A tryptophan, just past a cysteine and a proline at the start of a helix, marks an aromatic-rich site on the DSBA-like thioredoxin domain-containing protein from Candidatus Marsarchaeota group 2. This protein is the target, and the binder is a nanobody. All structures and outcomes here are computed predictions, and none has been checked by experiment.

Target sequence: MVIQPMARVSLPSVVVVHYVDPVCPWGLGVERVVDELKGIYRDRLGVEYRVCVAVDDIDQWMQRYGFDSKSIVDFHKKISSLMGVSFDPEFIFKIGLNTSRPACRALKAAQRQDELKASKYFRRMLKAFLIDVRPYNQDNIFAIAREAGLDDQKLSRDVNSKSVEEELNKDMEEREKIGASFQDIVISTAEGRSERVSGIFQVDSIVEIIDRLLPGLHKYTQGARLGVGQ

Starting nanobody: QVKLQQSGGGLVQPGGSLRLSCAASESISGVYVMGWYRQAPGNQRELVATITSRGTINYADSVKGRFTISRDNAKNTVYLQMNNLEPGDTAVYYCNLEKFKDYGPPTDYWGQGTQVTVSS

Numbering runs sequentially along each chain, with no antibody scheme. Each design makes swaps in the parent, the best nanobody so far.

In CDR3, D102 forms a salt bridge with target R175 and hydrogen bonds with target W26, S181 and Q183. What does D102S do?

Computed binding goes down sharply. Serine still rests against target S181, but the salt bridge and hydrogen bonds disappear, and binder Y103 loses some packing. The aspartate probably both pairs with the arginine and holds the loop in place.

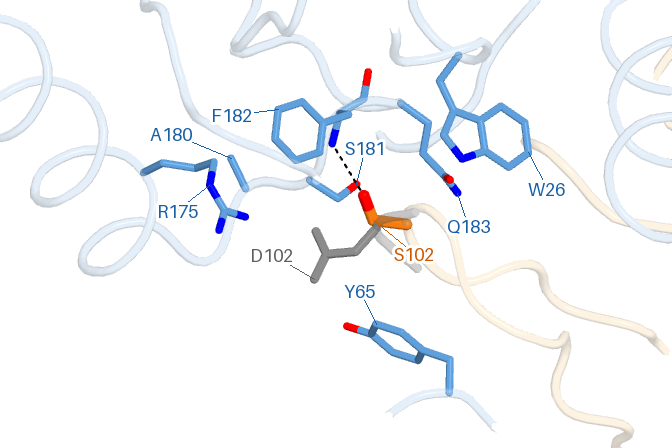
D102S, with the old side chain in gray, the new one in orange, and target residues including W26, R175 and S181 in blue. Only one of the repeated predictions is pictured each time, with dashes for its possible hydrogen bonds; some don't hold up in repeat predictions, and the text doesn't count them.

R54 of CDR2 lies against target L82, M83 and G84 and has a backbone hydrogen bond to target Q202, but it is near the like charge of target R32. How does R54I fare?

The swap is predicted to be neutral, and the parent stays. Isoleucine retains only the contact with target L82. Relief from repulsion may offset the lost contacts, or neither may matter much.

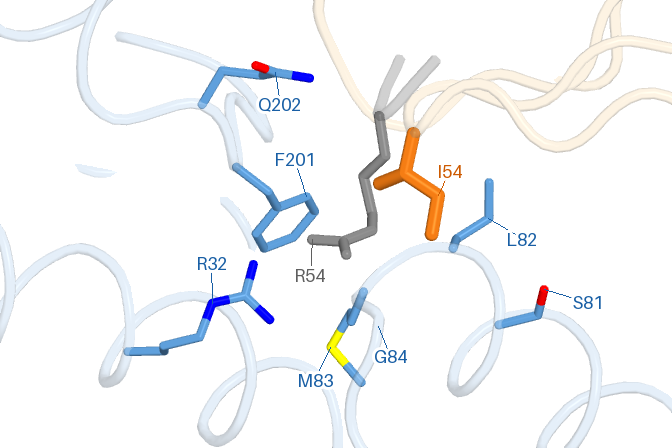
R54I beside target R32, L82, M83 and Q202.

G104 in CDR3 only grazes target Y65, F67 and F75. What follows from G104R?

This design is expected to be a stronger binder and becomes the parent. Arginine lies against target Y65, plausibly covering ring surface that glycine leaves exposed. Other changes may contribute: binder R54 and D102 gain hydrogen bonds to the backbone of target M83 and F182, respectively, although D102 gives up those to target S181.

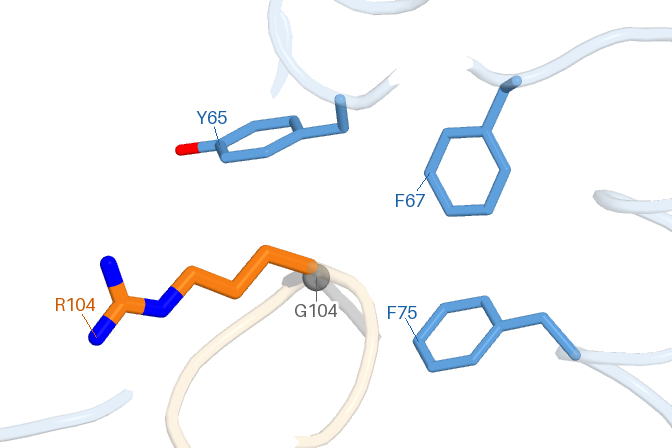
G104R with target Y65, F67 and F75.

Next along the loop, P105 sits against target Y65 and F67. What is the effect of P105W?

It is predicted to weaken binding greatly. Tryptophan touches target F67, S71 and F75 but leaves Y65. Aromatic neighbors alone do not make room for a large ring, and proline's compact shape and restricted backbone probably suit this spot better.

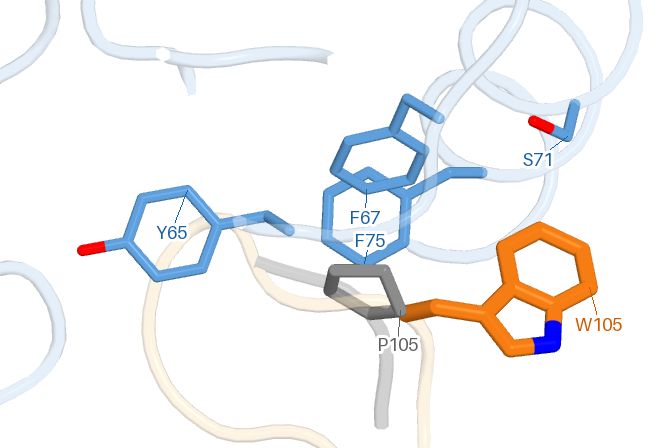
P105W among target Y65, F67, S71 and F75.

Binder R54, still near target R32, now touches target L82 and M83 and hydrogen-bonds to M83 and Q202. What happens when R54G removes its side chain?

Computed binding is essentially unchanged, so the parent keeps arginine. Glycine merely brushes target Q202, which suggests that the arginine's contacts bring little net benefit.

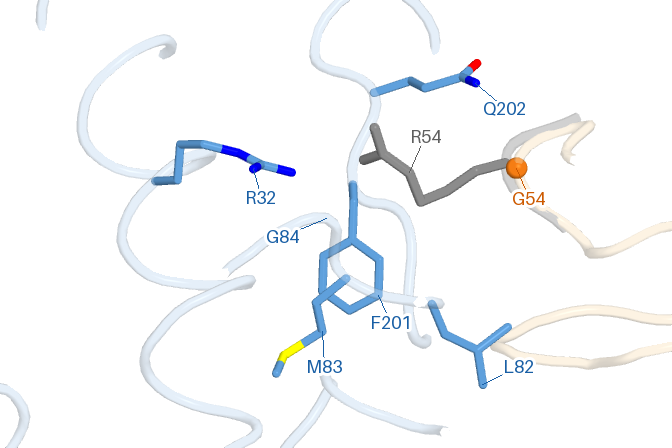
R54G near target R32, L82, M83 and Q202.

In CDR3, F100 nestles among target W26, F75, K78, I79 and L82. Binder Y103 touches target C24, P25, V55, W61, F75 and H76, with a hydrogen bond to H76 and a backbone one to W61. How does F100W/Y103F compare with the parent?

It is inferior by the score. W100 keeps the same partners, whereas F103 loses the hydrogen bonds and meets a different group, including target Y65, F67 and F182. The whole pose shifts. Losing the hydroxyl may be responsible, but this design cannot separate the swaps.

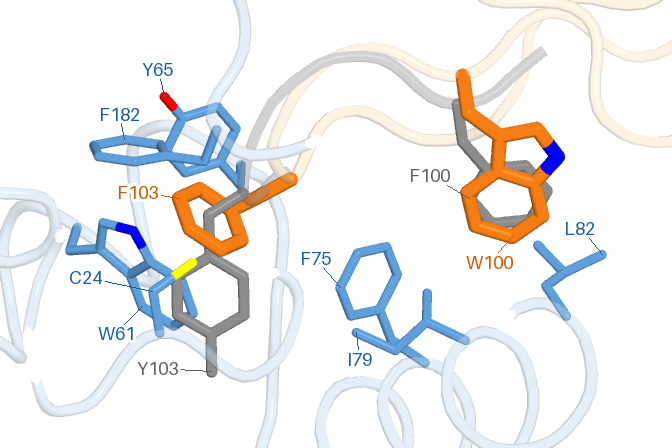
F100W/Y103F with target C24, W61, Y65, F75, L82 and F182.

V31 of CDR1 contacts target W26, L82, G199 and F201. What comes of introducing a charge with V31D?

The swap is predicted to be beneficial and is carried forward. Aspartate stays against target F201 and forms a hydrogen bond with target Q183, while binder E98 gains packing against target K78. The polar bond, which valine's side chain cannot make, probably outweighs the lost nonpolar contact.

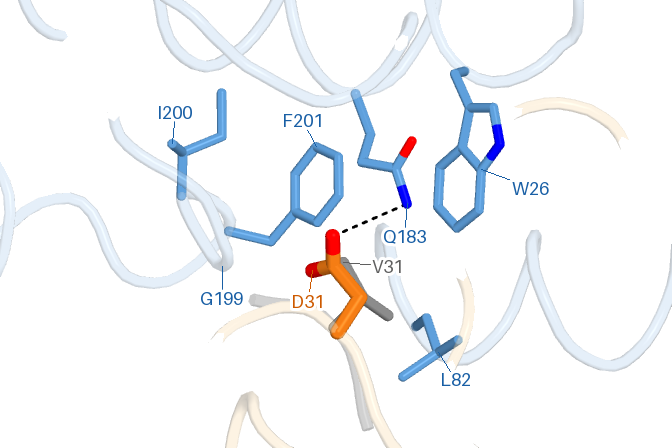
V31D with target W26, L82, Q183 and F201.

P106 in CDR3 leans on target F75. Where does P106L leave the design?

It is expected to be a much weaker binder. Leucine finds no lasting contact, and binder Y103 loses its hydrogen bonds to target W61 and H76 and its contact with target V55. The proline may shape the loop as well as touch the target.

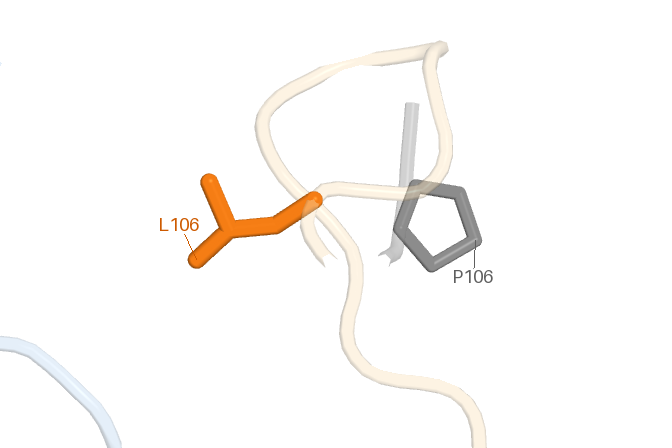
P106L, with the old binder laid onto the new pose and no target residue close enough to draw.

In CDR1, G30 skims target S198 and G199, while D31 bonds to target Q183 and touches F201. What does G30K/D31G do?

Computed binding goes down. Lysine reaches target F201, but G31 has only faint contact with target L82 and F201 and no bond to Q183. That missing bond is a reasonable explanation, though the lysine could carry a cost of its own.

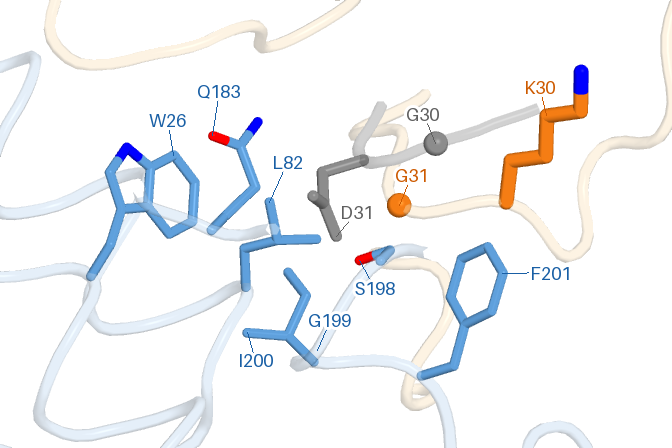
G30K/D31G near target Q183, S198, G199 and F201.

Binder D102 now pairs with target R175, lies against target S181 and F182, and has hydrogen bonds involving backbone with target W26, F182 and Q183. How does D102Y fare?

It is predicted to be strongly deleterious. Tyrosine touches target C24, W26, S181 and F182 and keeps the bond to Q183, but the salt bridge is gone, and binder F100 and Y103 both lose packing. With a small and a large neutral residue each faring badly, the negative charge looks important.

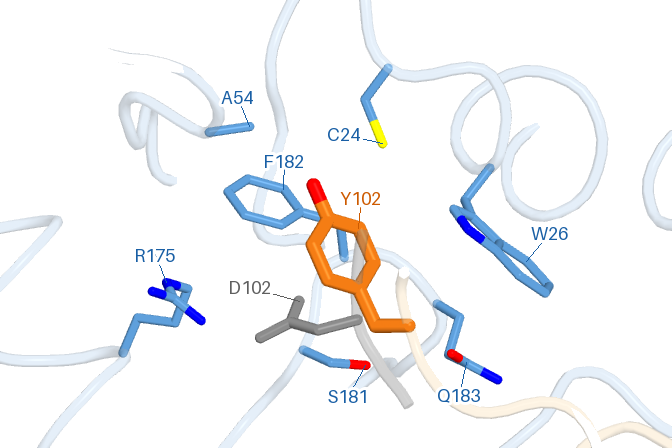
D102Y among target C24, W26, R175, S181 and F182.

Binder Y103 still occupies the pocket lined by target C24, P25, V55, W61, F75 and H76, hydrogen-bonded to W61 and H76. What does Y103F do on its own?

Computed binding falls steeply. The ring remains among aromatic residues, now including target W26, Y65 and F182, but it leaves P25, V55 and H76, and the hydrogen bonds vanish. Since only the hydroxyl is removed, that group probably fixes the ring's place in the pocket.

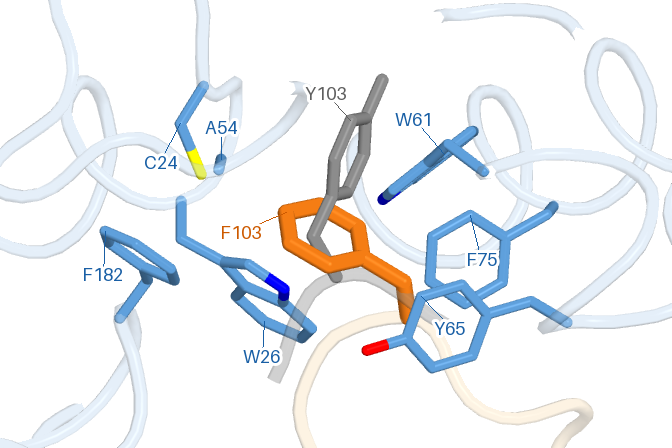
Y103F with target C24, W26, W61, Y65, F75 and F182.

V33 in CDR1 touches target L82, whereas T107 in CDR3 has no consistent partner. What is the result of V33I/T107D?

The pair is predicted to strengthen binding, and this design becomes the parent. The longer isoleucine spans target K78 and L82, D107 has no regular contact, and target I79 passes from binder F100 to Y103. Added packing is a plausible cause, but an indirect effect of the new charge is possible, so neither swap alone can take the credit.

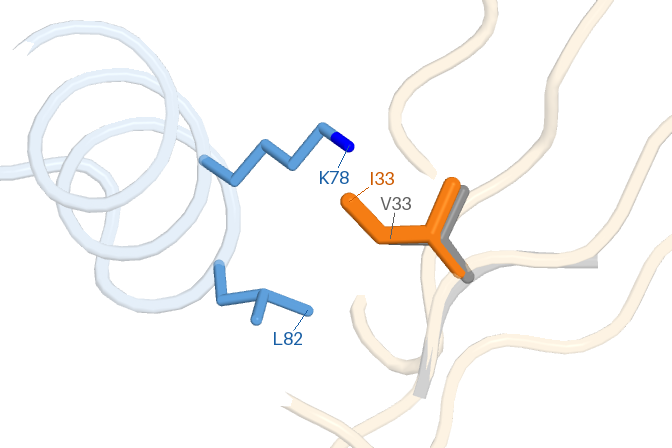
V33I beside target K78 and L82.

Binder P106 continues to rest on target F75. How does a small polar replacement, P106S, compare?

This design is expected to be a weaker binder. Serine makes no sustained contact, and target I79 returns from binder Y103 to F100. Leucine and serine both lose target F75 despite their different chemistry, which points to proline's geometry as the useful feature.

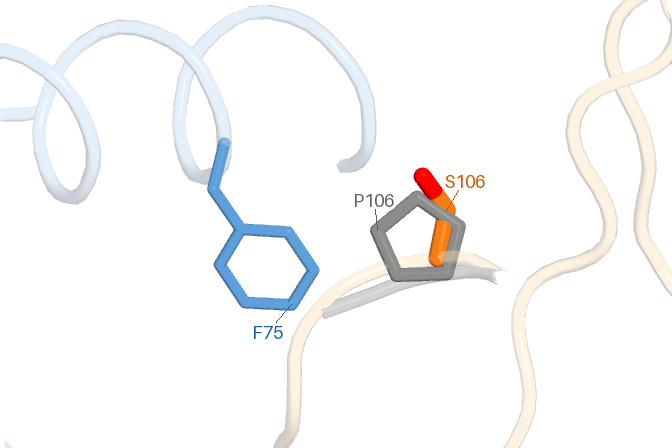
P106S with target F75.

In this parent, R54 contacts target L82, M83 and G84, bonds through backbone to target Q202 and remains near target R32. What does R54A change?

The design is level with the parent by the score and is not adopted. Alanine touches target F201 and preserves the bond to Q202, while binder D31 comes near the like charge of target D184. As with isoleucine and glycine, the side chain here appears to count for little.

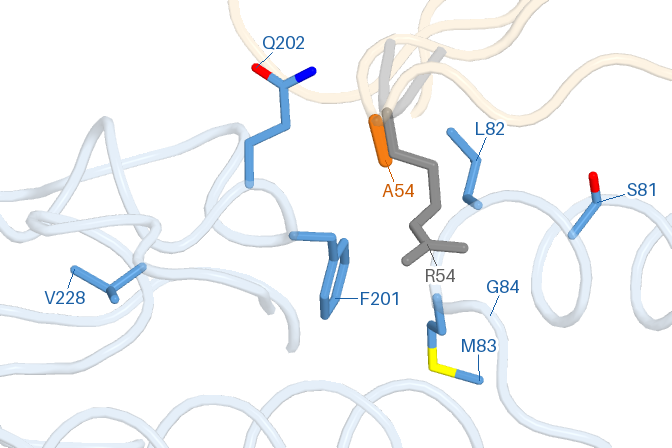
R54A near target L82, M83, F201 and Q202.

Binder Y103 now includes target I79 among its pocket contacts and keeps its hydrogen bonds to target W61 and H76. What does Y103F do in this setting?

It is again predicted to weaken binding greatly. Phenylalanine contacts target C24, W26, W61, Y65 and F182 without those hydrogen bonds, and binder R54 and D102 also lose contacts. The same result in a different parent supports an anchoring role for the hydroxyl.

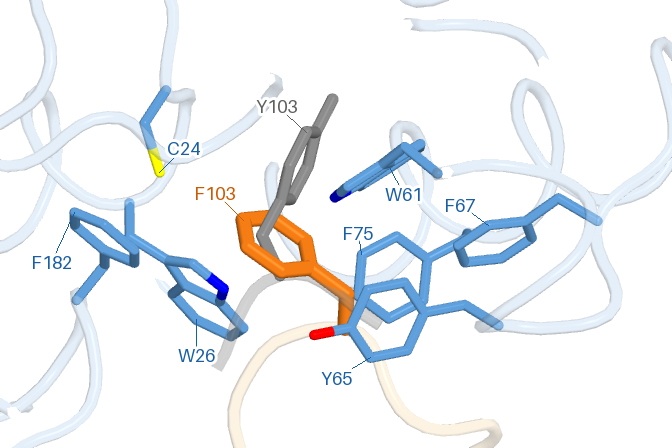
Y103F among target C24, W26, W61, Y65 and F182.

I33 of CDR1 lies across target K78 and L82. What happens when I33L moves the branch of its side chain?

The swap is predicted to be neutral, and isoleucine stays. Leucine keeps target K78 but loses L82, so touching both seems unnecessary.

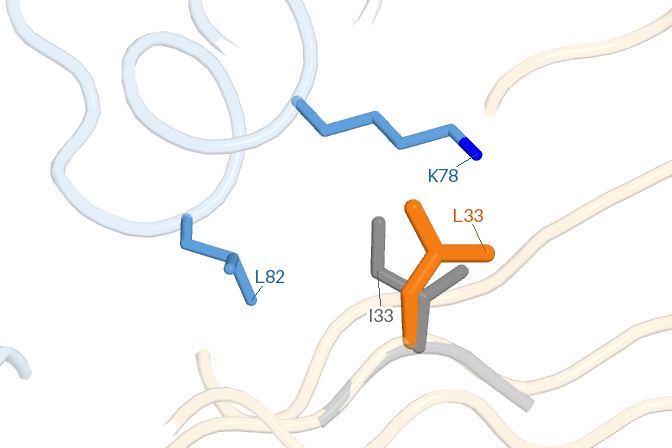
I33L beside target K78 and L82.

The best design overall carries V31D/V33I/G104R/T107D. It is expected to be a far stronger binder than the starting nanobody, and its interface is modelled with confidence.

Its sequence: QVKLQQSGGGLVQPGGSLRLSCAASESISGDYIMGWYRQAPGNQRELVATITSRGTINYADSVKGRFTISRDNAKNTVYLQMNNLEPGDTAVYYCNLEKFKDYRPPDDYWGQGTQVTVSS

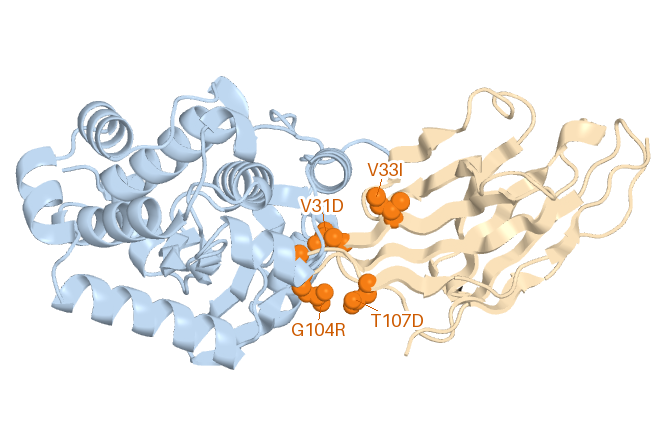
The whole final complex, with the target in pale blue, the binder in pale orange and the side chains that differ from the start as orange spheres.

Against this target, the predictions favor a CDR3 that combines aromatic packing with well-placed polar groups. They call for aspartate at binder position 102, facing target R175, and tyrosine at 103, hydrogen-bonded to target H76. Prolines at 105 and 106 suit the surface formed by target Y65, F67 and F75, and arginine is preferred to glycine at 104. Binder F100 sits between target W26 and L82, and binder E98 pairs with target K78, though neither is varied alone.

In CDR1, the predictions favor aspartate at 31, within reach of target Q183, and accept either isoleucine or leucine at 33, against target K78. The gain with I33 is seen only together with D107. Position 54 in CDR2 tolerates every replacement tried. The changes to avoid are removing the charge at 102, dropping the hydroxyl at 103 and replacing either proline, even when the new side chain offers more nonpolar surface.